# Supplementary Note: Sequential Side-Chain Swaps in a Minibinder Against Bacterial Dihydrofolate Reductase

The target was dihydrofolate reductase from bacteria.

Target sequence: MDKLTISIIAAIGSNRELGKDNKLLWHIPEDLKRFKELTLNHPVIMGRKTFESIGHVLHGRTNIVVTRDKNYQMEGCLVAHSLEDAIKLAKGMPAGAESGSAIVGKEIFIIGGGQIYQQAINIADKLYLTVVKGKYEADTFFPDYSRFKTIISQKTYEDNRYDCTFLELKV

Starting binder sequence: MREREPNRPFLFAMADFVDEGDLEGLFKFIEKFRYSREGLEYIKESFEIVMEEDFSKEEREQLEKILKYVKERIKNQ

Folding the sequences together gives this model.
């Protein structure tokens, strides 16, 4: 029986900056492509504020929204009332099918926001980071991730606007 | 009425619409919500980046209409 992997995926600045006033600090097309490639056909877990800032179900992925509001419902997504319950739902559910393939993902992705990352950092198996070089004004920060000591993959990327590193880390 | 702020998952949804060729859906997605002036400026910049890619003439015309709409909302903010 293959073990499901609990993964976090995030974009951060050099000092773990996540955002300011719930705004994204960067638009990096290669980051968006990487995100889709990694998460497609897998469950994604997010907090309610993150889901509501999207306002739309991410296609080809099982969307699981974490909220304490027992009456919260949204078409196209599953609702859980704790991160632990969201992970249990993700383990029991197949990933979204694409092109007629019903693939059960061996990996589930926690995609934010900051409170969910804080809860997840001590239970996740893997960490996918986009580290954007520089210092950015922020009021929300990604947790200390020093426990992820093994670098599985590291690739630098640079475009006209940003210099970043795509990291894949594990405990 | 609460304003939405563009964030990384917002861009994931936008990318999904573009990849699927559902530009009418993209327009309705943006039209549906209120944004701060700073949020609208970010959306405008994101569209400008998207438009650097290759699109058919018809798709480009649709994207230009959406960009014009966003610019008008910035002006009226």
């Amino acid at each position: 029986m293959d073990k499901l992997t609990i993964s976090i995926i995030a974009a951060i600045g050099s000092n773990r900056e996540l955002g300011k006033d719930n705004k994204l600090l960067w638009h990096i097309p290669e980051d968006l492509k990487r995100f889709k490639e990694l998460t497609l056909n897998h469950p994604v877990i997010m907090g309610r504020k993150t889901f509501e800032s999207i306002g739309h179900v991410l296609h080809g992925r099982t969307n699981i929204v974490v909220t304490r509001d027992k009456n919260y419902q949204m078409e196209g997504c599953l609702v859980a009332h704790s991160l632990e319950d969201a992970i249990k739902l993700a383990k029991g559910m197949p990933a979204g099918a694409e092109s007629g393939s019903a693939i059960v993902g061996k990996e589930i992705f926690i995609i934010g926001g900051g409170q969910i990352y804080q809860q997840a950092i001590n239970i996740a198996d893997k960490l996918y980071l986009t580290v954007v070089k520089g210092k950015y004004e922020a009021d929300t920060f990604f947790p200390d991730y020093s426990r992820f000591k093994t670098i599985i993959s590291q690739k630098t990327y640079e475009d006209n606007r940003y210099d970043c590193t795509f990291l894949e880390l594990k405990v | 009425m609460r304003e939405r702020e563009p964030n990384r998952p917002f861009l994931f949804a936008m990318a999904d619409f573009v990849d699927e060729g559902d530009l009418e859906g993209l327009f309705k997605f943006i039209e549906k919500f209120r944004y701060s002036r700073e949020g609208l400026e970010y959306i405008k910049e994101s569209f400008e980046i998207v438009m650097e890619e290759d699109f058919s003439k018809e798709e480009r015309e649709q994207l230009e209409k959406i960009l014009k709409y966003v610019k008008e909302r910035i002006k009226n903010q």

All structures and outcomes here were computed, not measured; each change in binding reflects how a structure prediction model scored the variant's interface.

## 1. Tyr42Ile

Predicted binding to the target after the Tyr42Ile swap was much improved over the parent, here the starting design. Tyr42, on the binder's third helix, had packed against the target's Leu24, Trp26 and His27, and its side chain had hydrogen-bonded to the backbone of Trp26 and His27. Ile42 kept only the packing on Leu24. Elsewhere, binder Asn7 gained a hydrogen bond to the backbone of target Asn22 and a contact with Lys23, and binder Pro9 reached Ser53. A greasy side chain plausibly suits Leu24, but the contacts lost at this position leave the size of the gain largely unexplained. Ile42 was carried into the parent.

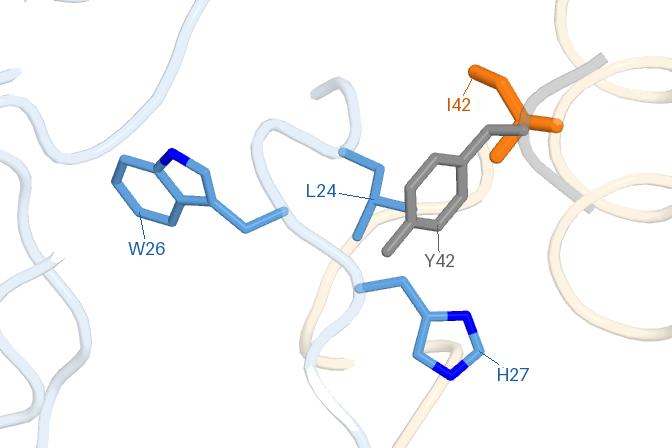
Close-up of Tyr42Ile with the target's Leu24, Trp26 and His27; the old side chain is gray, the new one orange and the target's residues blue. Here and below, any dashes link polar atoms that lie close in one sampled model; the text goes by what most predictions agree on, which may be fewer bonds.

## 2. Phe12Ile

As for Phe12Ile, the mutant ended up with far worse predicted binding than the parent. Phe12, on the binder's first helix, had packed on the target's Leu32 and Phe35, and Ile12 touched the same two residues. Around target Arg161, binder Glu45 gained a salt bridge while Glu52 lost one and Ile49 lost its packing. Since the local contacts were nearly the same, they do not account for so large a drop. The parent kept Phe12.

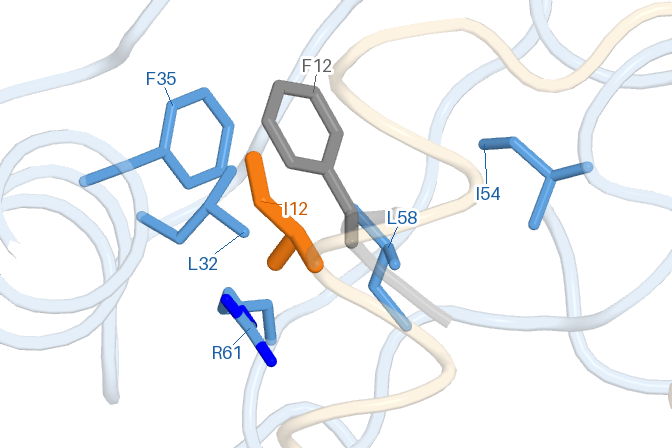
Close-up of Phe12Ile with the target's Leu32, Phe35, Ile54, Leu58 and Arg61.

## 3. Ser46Glu

For the Ser46Glu mutant, the interface with the target was predicted to bind far worse than the parent's. Ser46, on the third helix, had made a hydrogen bond to the target's His27. The model could not place Glu46 with confidence, so its contacts cannot be compared with the old ones. One possible reason is size: glutamate is much bulkier than serine and may not have fitted where the small side chain did. The parent kept Ser46.

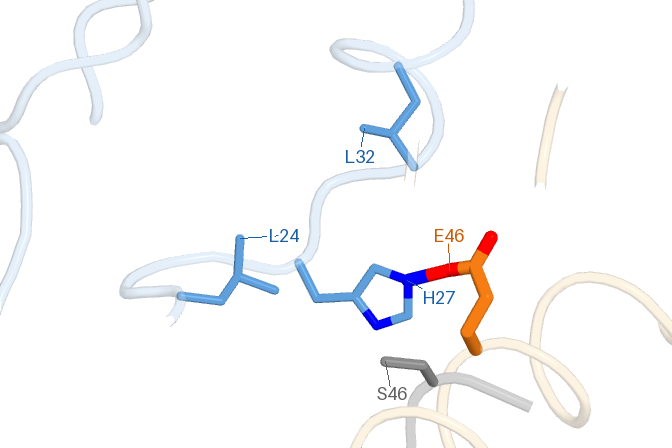
Close-up of Ser46Glu with the target's Leu24, His27 and Leu32.

## 4. Pro9Asn

The Pro9Asn mutant was predicted to bind the target worse than the parent. Pro9, at the start of the first helix, had packed on the target's Thr50, Ser53 and Ile54. Asn9 gave up Thr50, kept the other two and added a hydrogen bond to Ser53. Binder Asp16 exchanged its salt bridge with target Lys36 for a hydrogen bond to His56 and packing on His56 and Leu58. Binder Pro6 lost a backbone-to-backbone hydrogen bond with target Leu24, and Asn7 lost its contact with Lys23. Those losses in the neighboring loop may have outweighed the new polar contact. The parent kept Pro9.

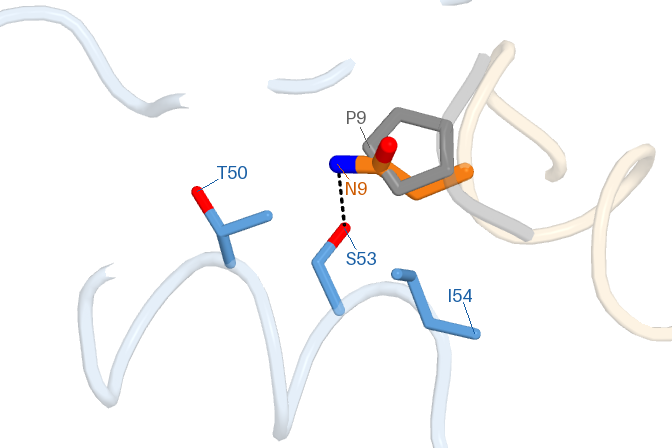
Close-up of Pro9Asn with the target's Thr50, Ser53 and Ile54.

## 5. Ala15Leu/Phe29Tyr

Predicted binding to the target after Ala15Leu/Phe29Tyr was much reduced relative to the parent. Ala15, on the first helix, had made no steady contact with the target, whereas Phe29, on the second helix, had packed on the target's Gly55. Neither new side chain was placed confidently. Leucine's extra bulk at position 15 might have disturbed the fit, but this double mutant cannot separate the two swaps. The parent kept both original residues.

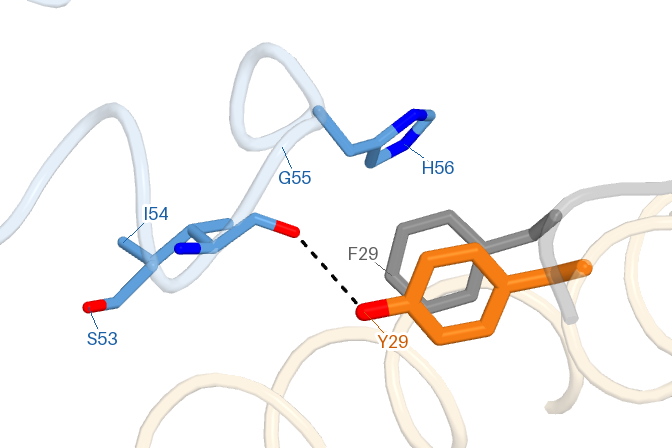
Close-up of Phe29Tyr with the target's Ser53, Ile54, Gly55 and His56.

## 6. Glu5Tyr/Phe12Met/Phe29Tyr/Glu38Arg

As for Glu5Tyr/Phe12Met/Phe29Tyr/Glu38Arg, the mutant ended up with far worse predicted binding than the parent. In the parent, loop residue Glu5 packed on the target's Lys23, Phe12 on Leu32 and Phe35, and Phe29 on Gly55, while Glu38 on the third helix packed on Lys23 and formed a salt bridge with it. None of the four replacements was positioned reliably. Arginine at position 38 would bring positive charge toward a positive lysine, a plausible penalty, though the shares of the four swaps remain unknown. None was carried forward.

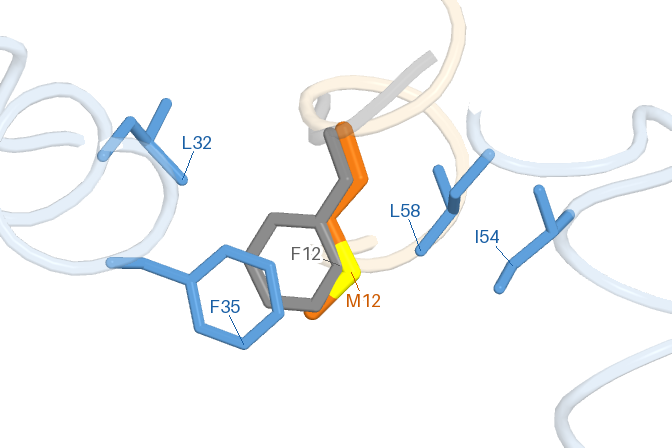
Close-up of Phe12Met with the target's Leu32, Phe35, Ile54 and Leu58.

## 7. Phe29Val

For the Phe29Val mutant, the interface with the target was predicted to bind far worse than the parent's. Phe29 had packed on the target's Gly55 from the second helix, and Val29 could not be placed with confidence. Valine is smaller and has no aromatic ring, so it may have left this contact poorly filled. The parent kept Phe29.

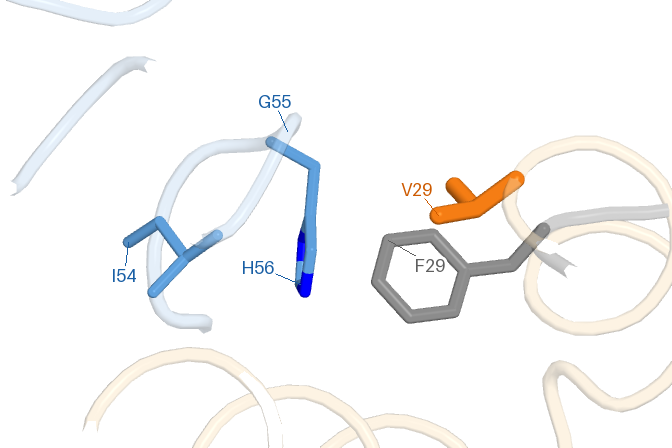
Close-up of Phe29Val with the target's Ile54, Gly55 and His56.

## 8. Pro9Asn/Phe12Ile/Phe29Tyr/Arg73Glu

The Pro9Asn/Phe12Ile/Phe29Tyr/Arg73Glu mutant was predicted to bind the target better than the parent. Asn9 hydrogen-bonded to the target's Ser53 and packed on Ser53 and Ile54, losing Pro9's contact with Thr50. Ile12 packed on Phe35 and Leu58, where Phe12 had packed on Leu32 and Phe35. Tyr29 still packed on Gly55, and added packing on Ile54 and a side-chain hydrogen bond to that residue's backbone. Position 73, on the fourth helix, had no steady target contact before or after.

Binder Asp16 again traded its Lys36 salt bridge for contacts with His56 and Leu58, and binder Ile49 and Glu52 lost their contacts with Arg161. Tyr29's added polar contact may have helped, but the gain belongs to the set: Pro9Asn and Phe12Ile had each scored worse alone. All four swaps entered the parent.

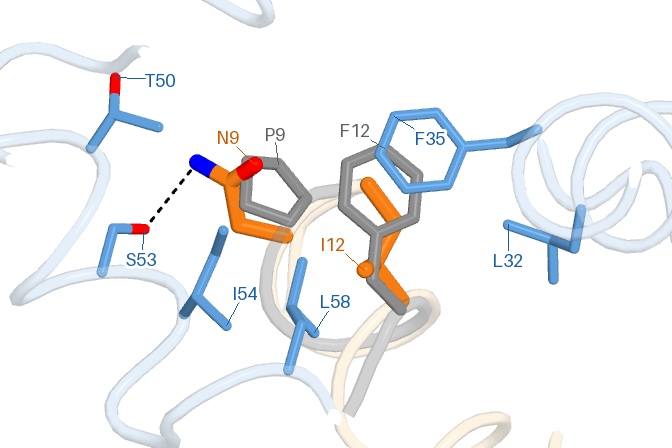
Close-up of Pro9Asn and Phe12Ile with the target's Leu32, Phe35, Thr50, Ser53, Ile54 and Leu58.

## 9. Glu38Asp

Predicted binding to the target after Glu38Asp was about the same as the parent's. In this parent Glu38 had no steady contact with the target, and neither did Asp38. The one listed change was renewed packing of binder Ile49 on target Arg161. Aspartate is shorter but keeps the negative charge, which fits the lack of any clear effect. The swap was not carried forward.

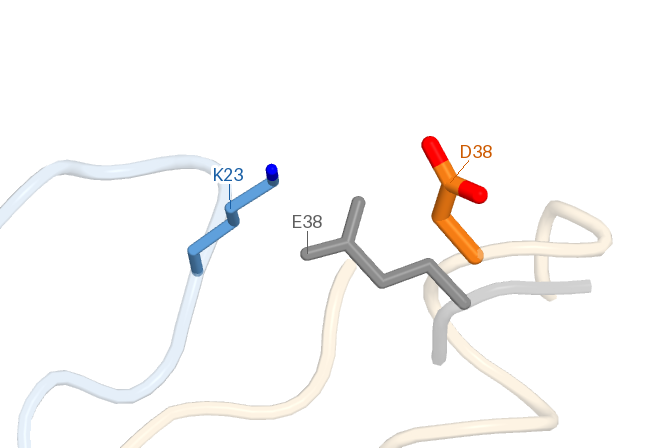
Close-up of Glu38Asp with the target's Lys23.

## 10. Glu5Met/Asn7Ser

As for Glu5Met/Asn7Ser, the mutant ended up with better predicted binding than the parent. Both positions lie in the loop before the first helix. Glu5 had packed on the target's Lys23; Met5 packed on Asn22 as well as Lys23. Ser7 preserved Asn7's hydrogen bond to Ser53. Binder Ile42 also gained packing on Lys23, while binder Ser46 lost its hydrogen bond to His27. Methionine's long, uncharged side chain may cover this patch more fully, although the pair was not separated. Both swaps entered the parent.

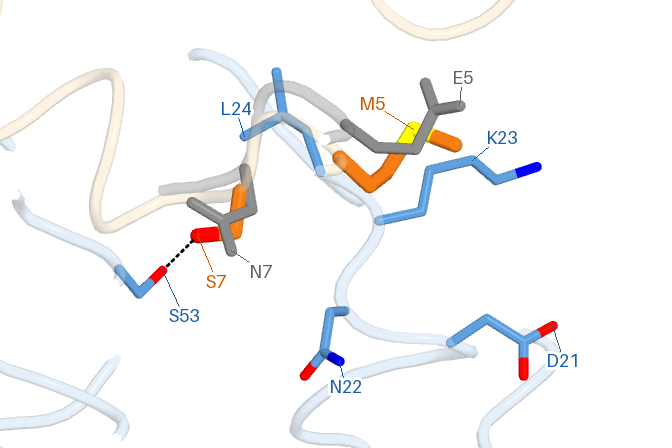
Close-up of Asn7Ser and Glu5Met with the target's Asp21, Asn22, Lys23, Leu24 and Ser53.

## 11. Ala13Gly

For the Ala13Gly mutant, the interface with the target was predicted to bind far worse than the parent's. Ala13, on the first helix, had packed on the target's Ile54. Gly13 made only marginal contact with Ile54 and His56. Binder Ser7 and Asn9 both lost their hydrogen bonds to target Ser53, and Ile42 lost its packing on Lys23. Glycine has no side chain to pack and tends to make helices more flexible, which could explain both the local and the wider losses. The parent kept Ala13.

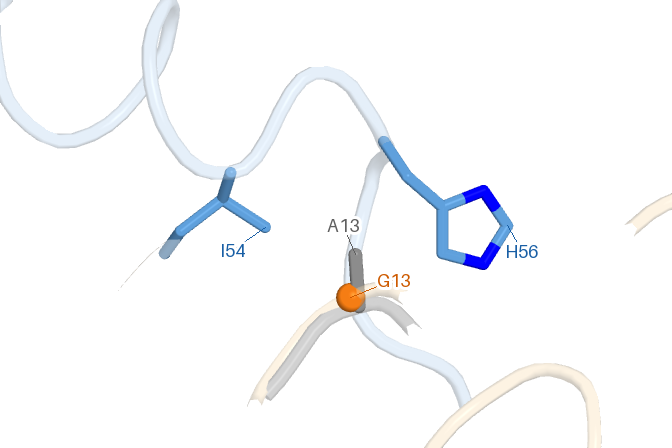
Close-up of Ala13Gly with the target's Ile54 and His56.

## 12. Ala15Leu

The Ala15Leu mutant was predicted to bind the target far worse than the parent. Ala15 had only grazed the target's Leu32, whereas Leu15 packed on it properly. Binder Asp16 gained a hydrogen bond to His59, Ser46 gained one to His27, and Glu20 moved its hydrogen bond from His59 to His56. Against this, binder Arg4 lost a hydrogen bond to the backbone of Ser53, and Glu38 lost a salt bridge with Lys23. Leucine's added bulk may have pushed the helix away from its preferred fit, despite the better local packing. The parent kept Ala15.

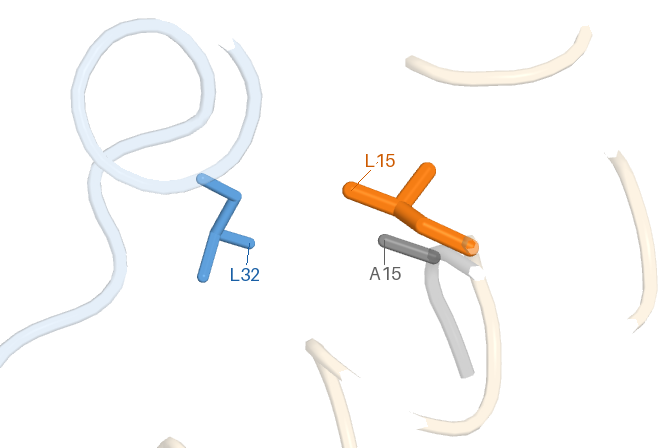
Close-up of Ala15Leu with the target's Leu32.

## 13. Phe17Leu/Asp19Ser

Predicted binding to the target after Phe17Leu/Asp19Ser was much reduced relative to the parent. Both residues sit on the first helix. Phe17 and Leu17 each packed on the target's His56. Asp19 had packed on Lys36 and formed a salt bridge with it; Ser19 offered only a hydrogen bond. Binder Asp16 picked up a salt bridge with Lys36 and a hydrogen bond to His59, and Ala13 reached His56, but Arg4 and Ser7 lost hydrogen bonds at Ser53 and Met5 lost Lys23. Losing the negative charge opposite Lys36 is a plausible contributor, not an isolated one. The parent kept Phe17 and Asp19.

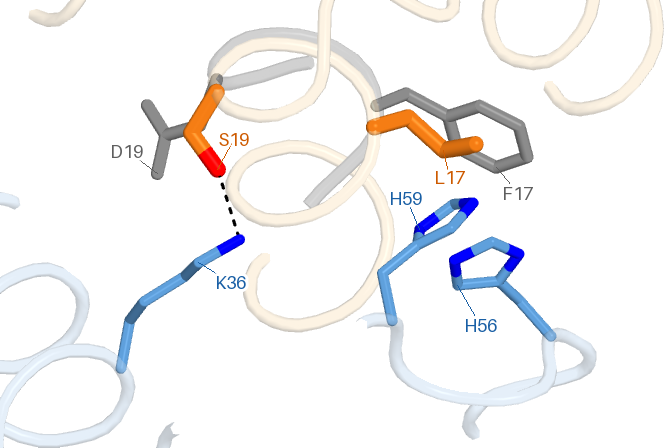
Close-up of Asp19Ser and Phe17Leu with the target's Lys36, His56 and His59.

## 14. Ala13Gly/Ser46Glu

As for Ala13Gly/Ser46Glu, the mutant ended up with far worse predicted binding than the parent. Gly13 again made only slight contact with the target's Ile54 and His56, in place of Ala13's packing on Ile54. Ser46 had merely brushed Leu24 and His27, while Glu46 packed on His27 and hydrogen-bonded to it. Binder Arg4, Pro6 and Ser7 lost hydrogen bonds to the target. The loss of alanine's small packing surface probably mattered, since Ala13Gly alone had also fallen far in this parent. Neither swap was kept.

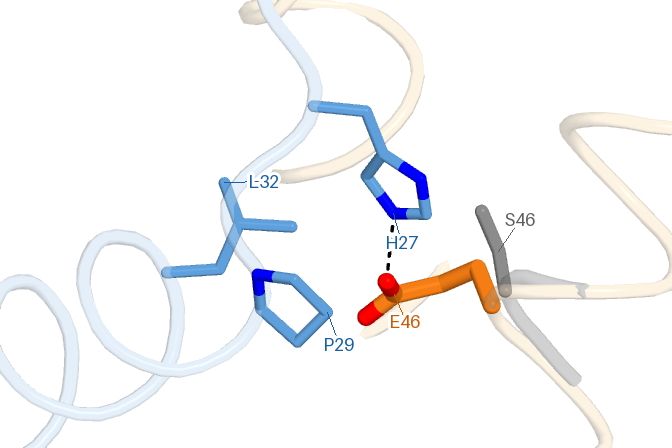
Close-up of Ser46Glu, the old binder laid onto the new pose, with the target's His27, Pro29 and Leu32.

## 15. Ile49Ser

For the Ile49Ser mutant, the interface with the target was predicted to bind far worse than the parent's. Ile49, on the third helix, had packed on the target's His27, Pro29 and Arg161. Ser49 retained only a faint contact with Pro29, and binder Ile42 lost its packing on Lys23. Serine is smaller and polar, so it probably could not replace isoleucine's hydrophobic surface. The parent kept Ile49.

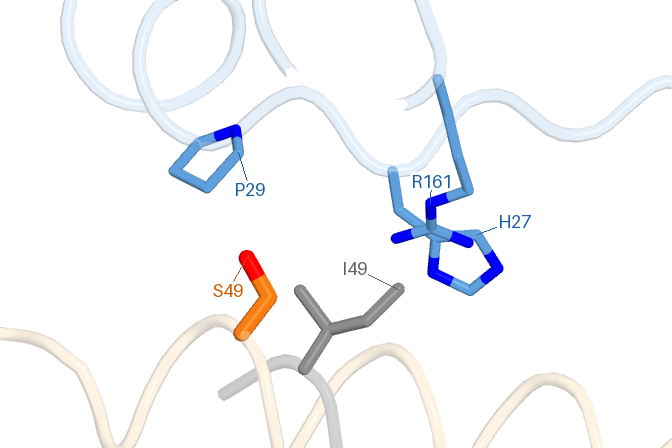
Close-up of Ile49Ser with the target's His27, Pro29 and Arg161.

## 16. Arg8Lys/Leu11Tyr/Ala13Ile/Asp19Thr

The Arg8Lys/Leu11Tyr/Ala13Ile/Asp19Thr mutant was predicted to bind the target far worse than the parent. All four positions lie on the first helix. In the parent, Arg8 packed on the target's Ala11 and paired with Asp31, Leu11 packed on Leu24, His27 and Leu32, Ala13 packed on Ile54, and Asp19 paired with Lys36. No replacement was placed confidently. Asp19Thr removes a charge that had faced a lysine, one plausible cost among four that cannot be told apart. The parent was unchanged.

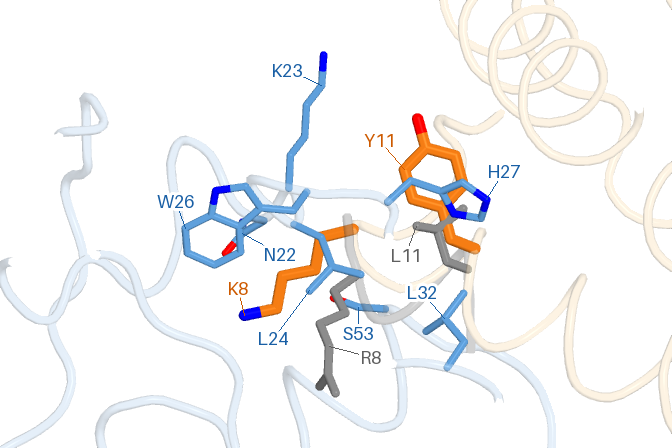
Close-up of Leu11Tyr and Arg8Lys with the target's Asn22, Lys23, Leu24, Trp26, His27, Leu32 and Ser53.

## 17. Met5Glu/Ile12Trp/Ala13Asn/Glu20Tyr

Predicted binding to the target after Met5Glu/Ile12Trp/Ala13Asn/Glu20Tyr was much reduced relative to the parent. Met5 had packed on the target's Asn22 and Lys23, Ile12 on Phe35 and Leu58, and Ala13 on Ile54, while Glu20 had packed on and hydrogen-bonded to His59. The model gave no reliable position for any new side chain. Three of the four first-helix or loop swaps added no clear benefit that could be traced, and tryptophan's bulk at position 12 may have been hard to accommodate. None was carried forward.

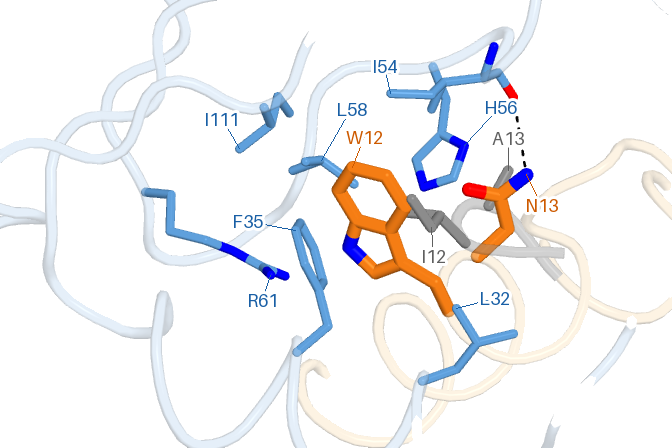
Close-up of Ile12Trp and Ala13Asn with the target's Leu32, Phe35, Ile54, His56, Leu58, Arg61 and Ile111.

## 18. Phe17Leu

As for Phe17Leu, the mutant ended up with worse predicted binding than the parent. Phe17 and Leu17 both packed on the target's His56, and no other contact changed. An aromatic ring may simply suit the histidine better than leucine's aliphatic chain. The drop was smaller than for Phe17Leu/Asp19Ser, which suggests that Asp19Ser added to the loss there. The parent kept Phe17.

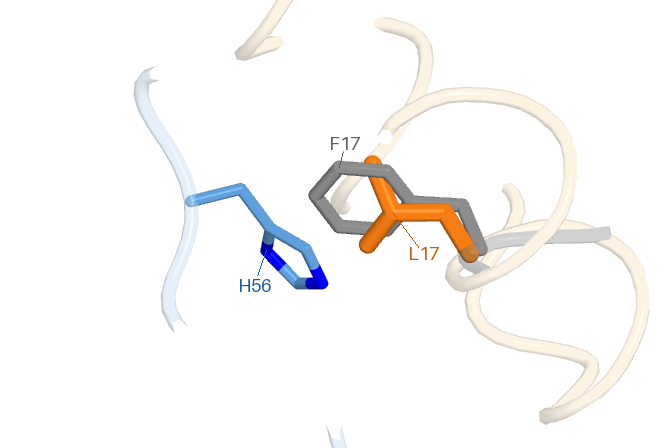
Close-up of Phe17Leu with the target's His56.

The best design overall was therefore the parent set by Glu5Met/Asn7Ser, predicted to bind far better than the starting design. It carried Glu5Met, Asn7Ser, Pro9Asn, Phe12Ile, Phe29Tyr, Tyr42Ile and Arg73Glu.

Final binder sequence: MRERMPSRNFLIAMADFVDEGDLEGLFKYIEKFRYSREGLEIIKESFEIVMEEDFSKEEREQLEKILKYVKEEIKNQ

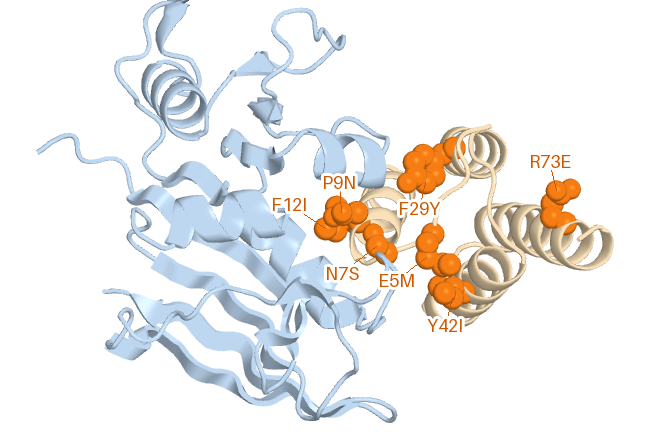
The whole final complex, with the target in pale blue, the binder in pale orange and the side chains that differ from the start as orange spheres.

## What this target wants from a binder

The predictions favor a first helix that lies closely against the target, with small residues where space is tight. Alanine was preferred at position 13, beside the target's Ile54, and at position 15, near Leu32: glycine at the first and leucine at the second each scored far worse alone. Position 17 favored an aromatic ring against His56. Position 19 appears to want an acid facing Lys36, and Arg8 and Leu11 are best left in place, though the evidence for these three comes from combined swaps.

On the third helix, the predictions favor isoleucine at position 42 near Leu24 and at position 49 against His27, Pro29 and Arg161. Serine at 49 was costly, as was glutamate at 46. Position 38 tolerated either acid; arginine there was tried only within a group that failed.

Position 29 favored an aromatic residue over valine. Tyrosine there can reach the backbone of Ile54, but it appeared in both better and worse combinations. Asn9 and Ile12 scored worse alone yet belonged to a better set, so their value seems to depend on context. Met5 and Ser7 were favored as a pair. The main things to avoid are bulk at tight helix positions, polar replacements for buried-type hydrophobic contacts, and loss of charges that face an opposite charge on the target.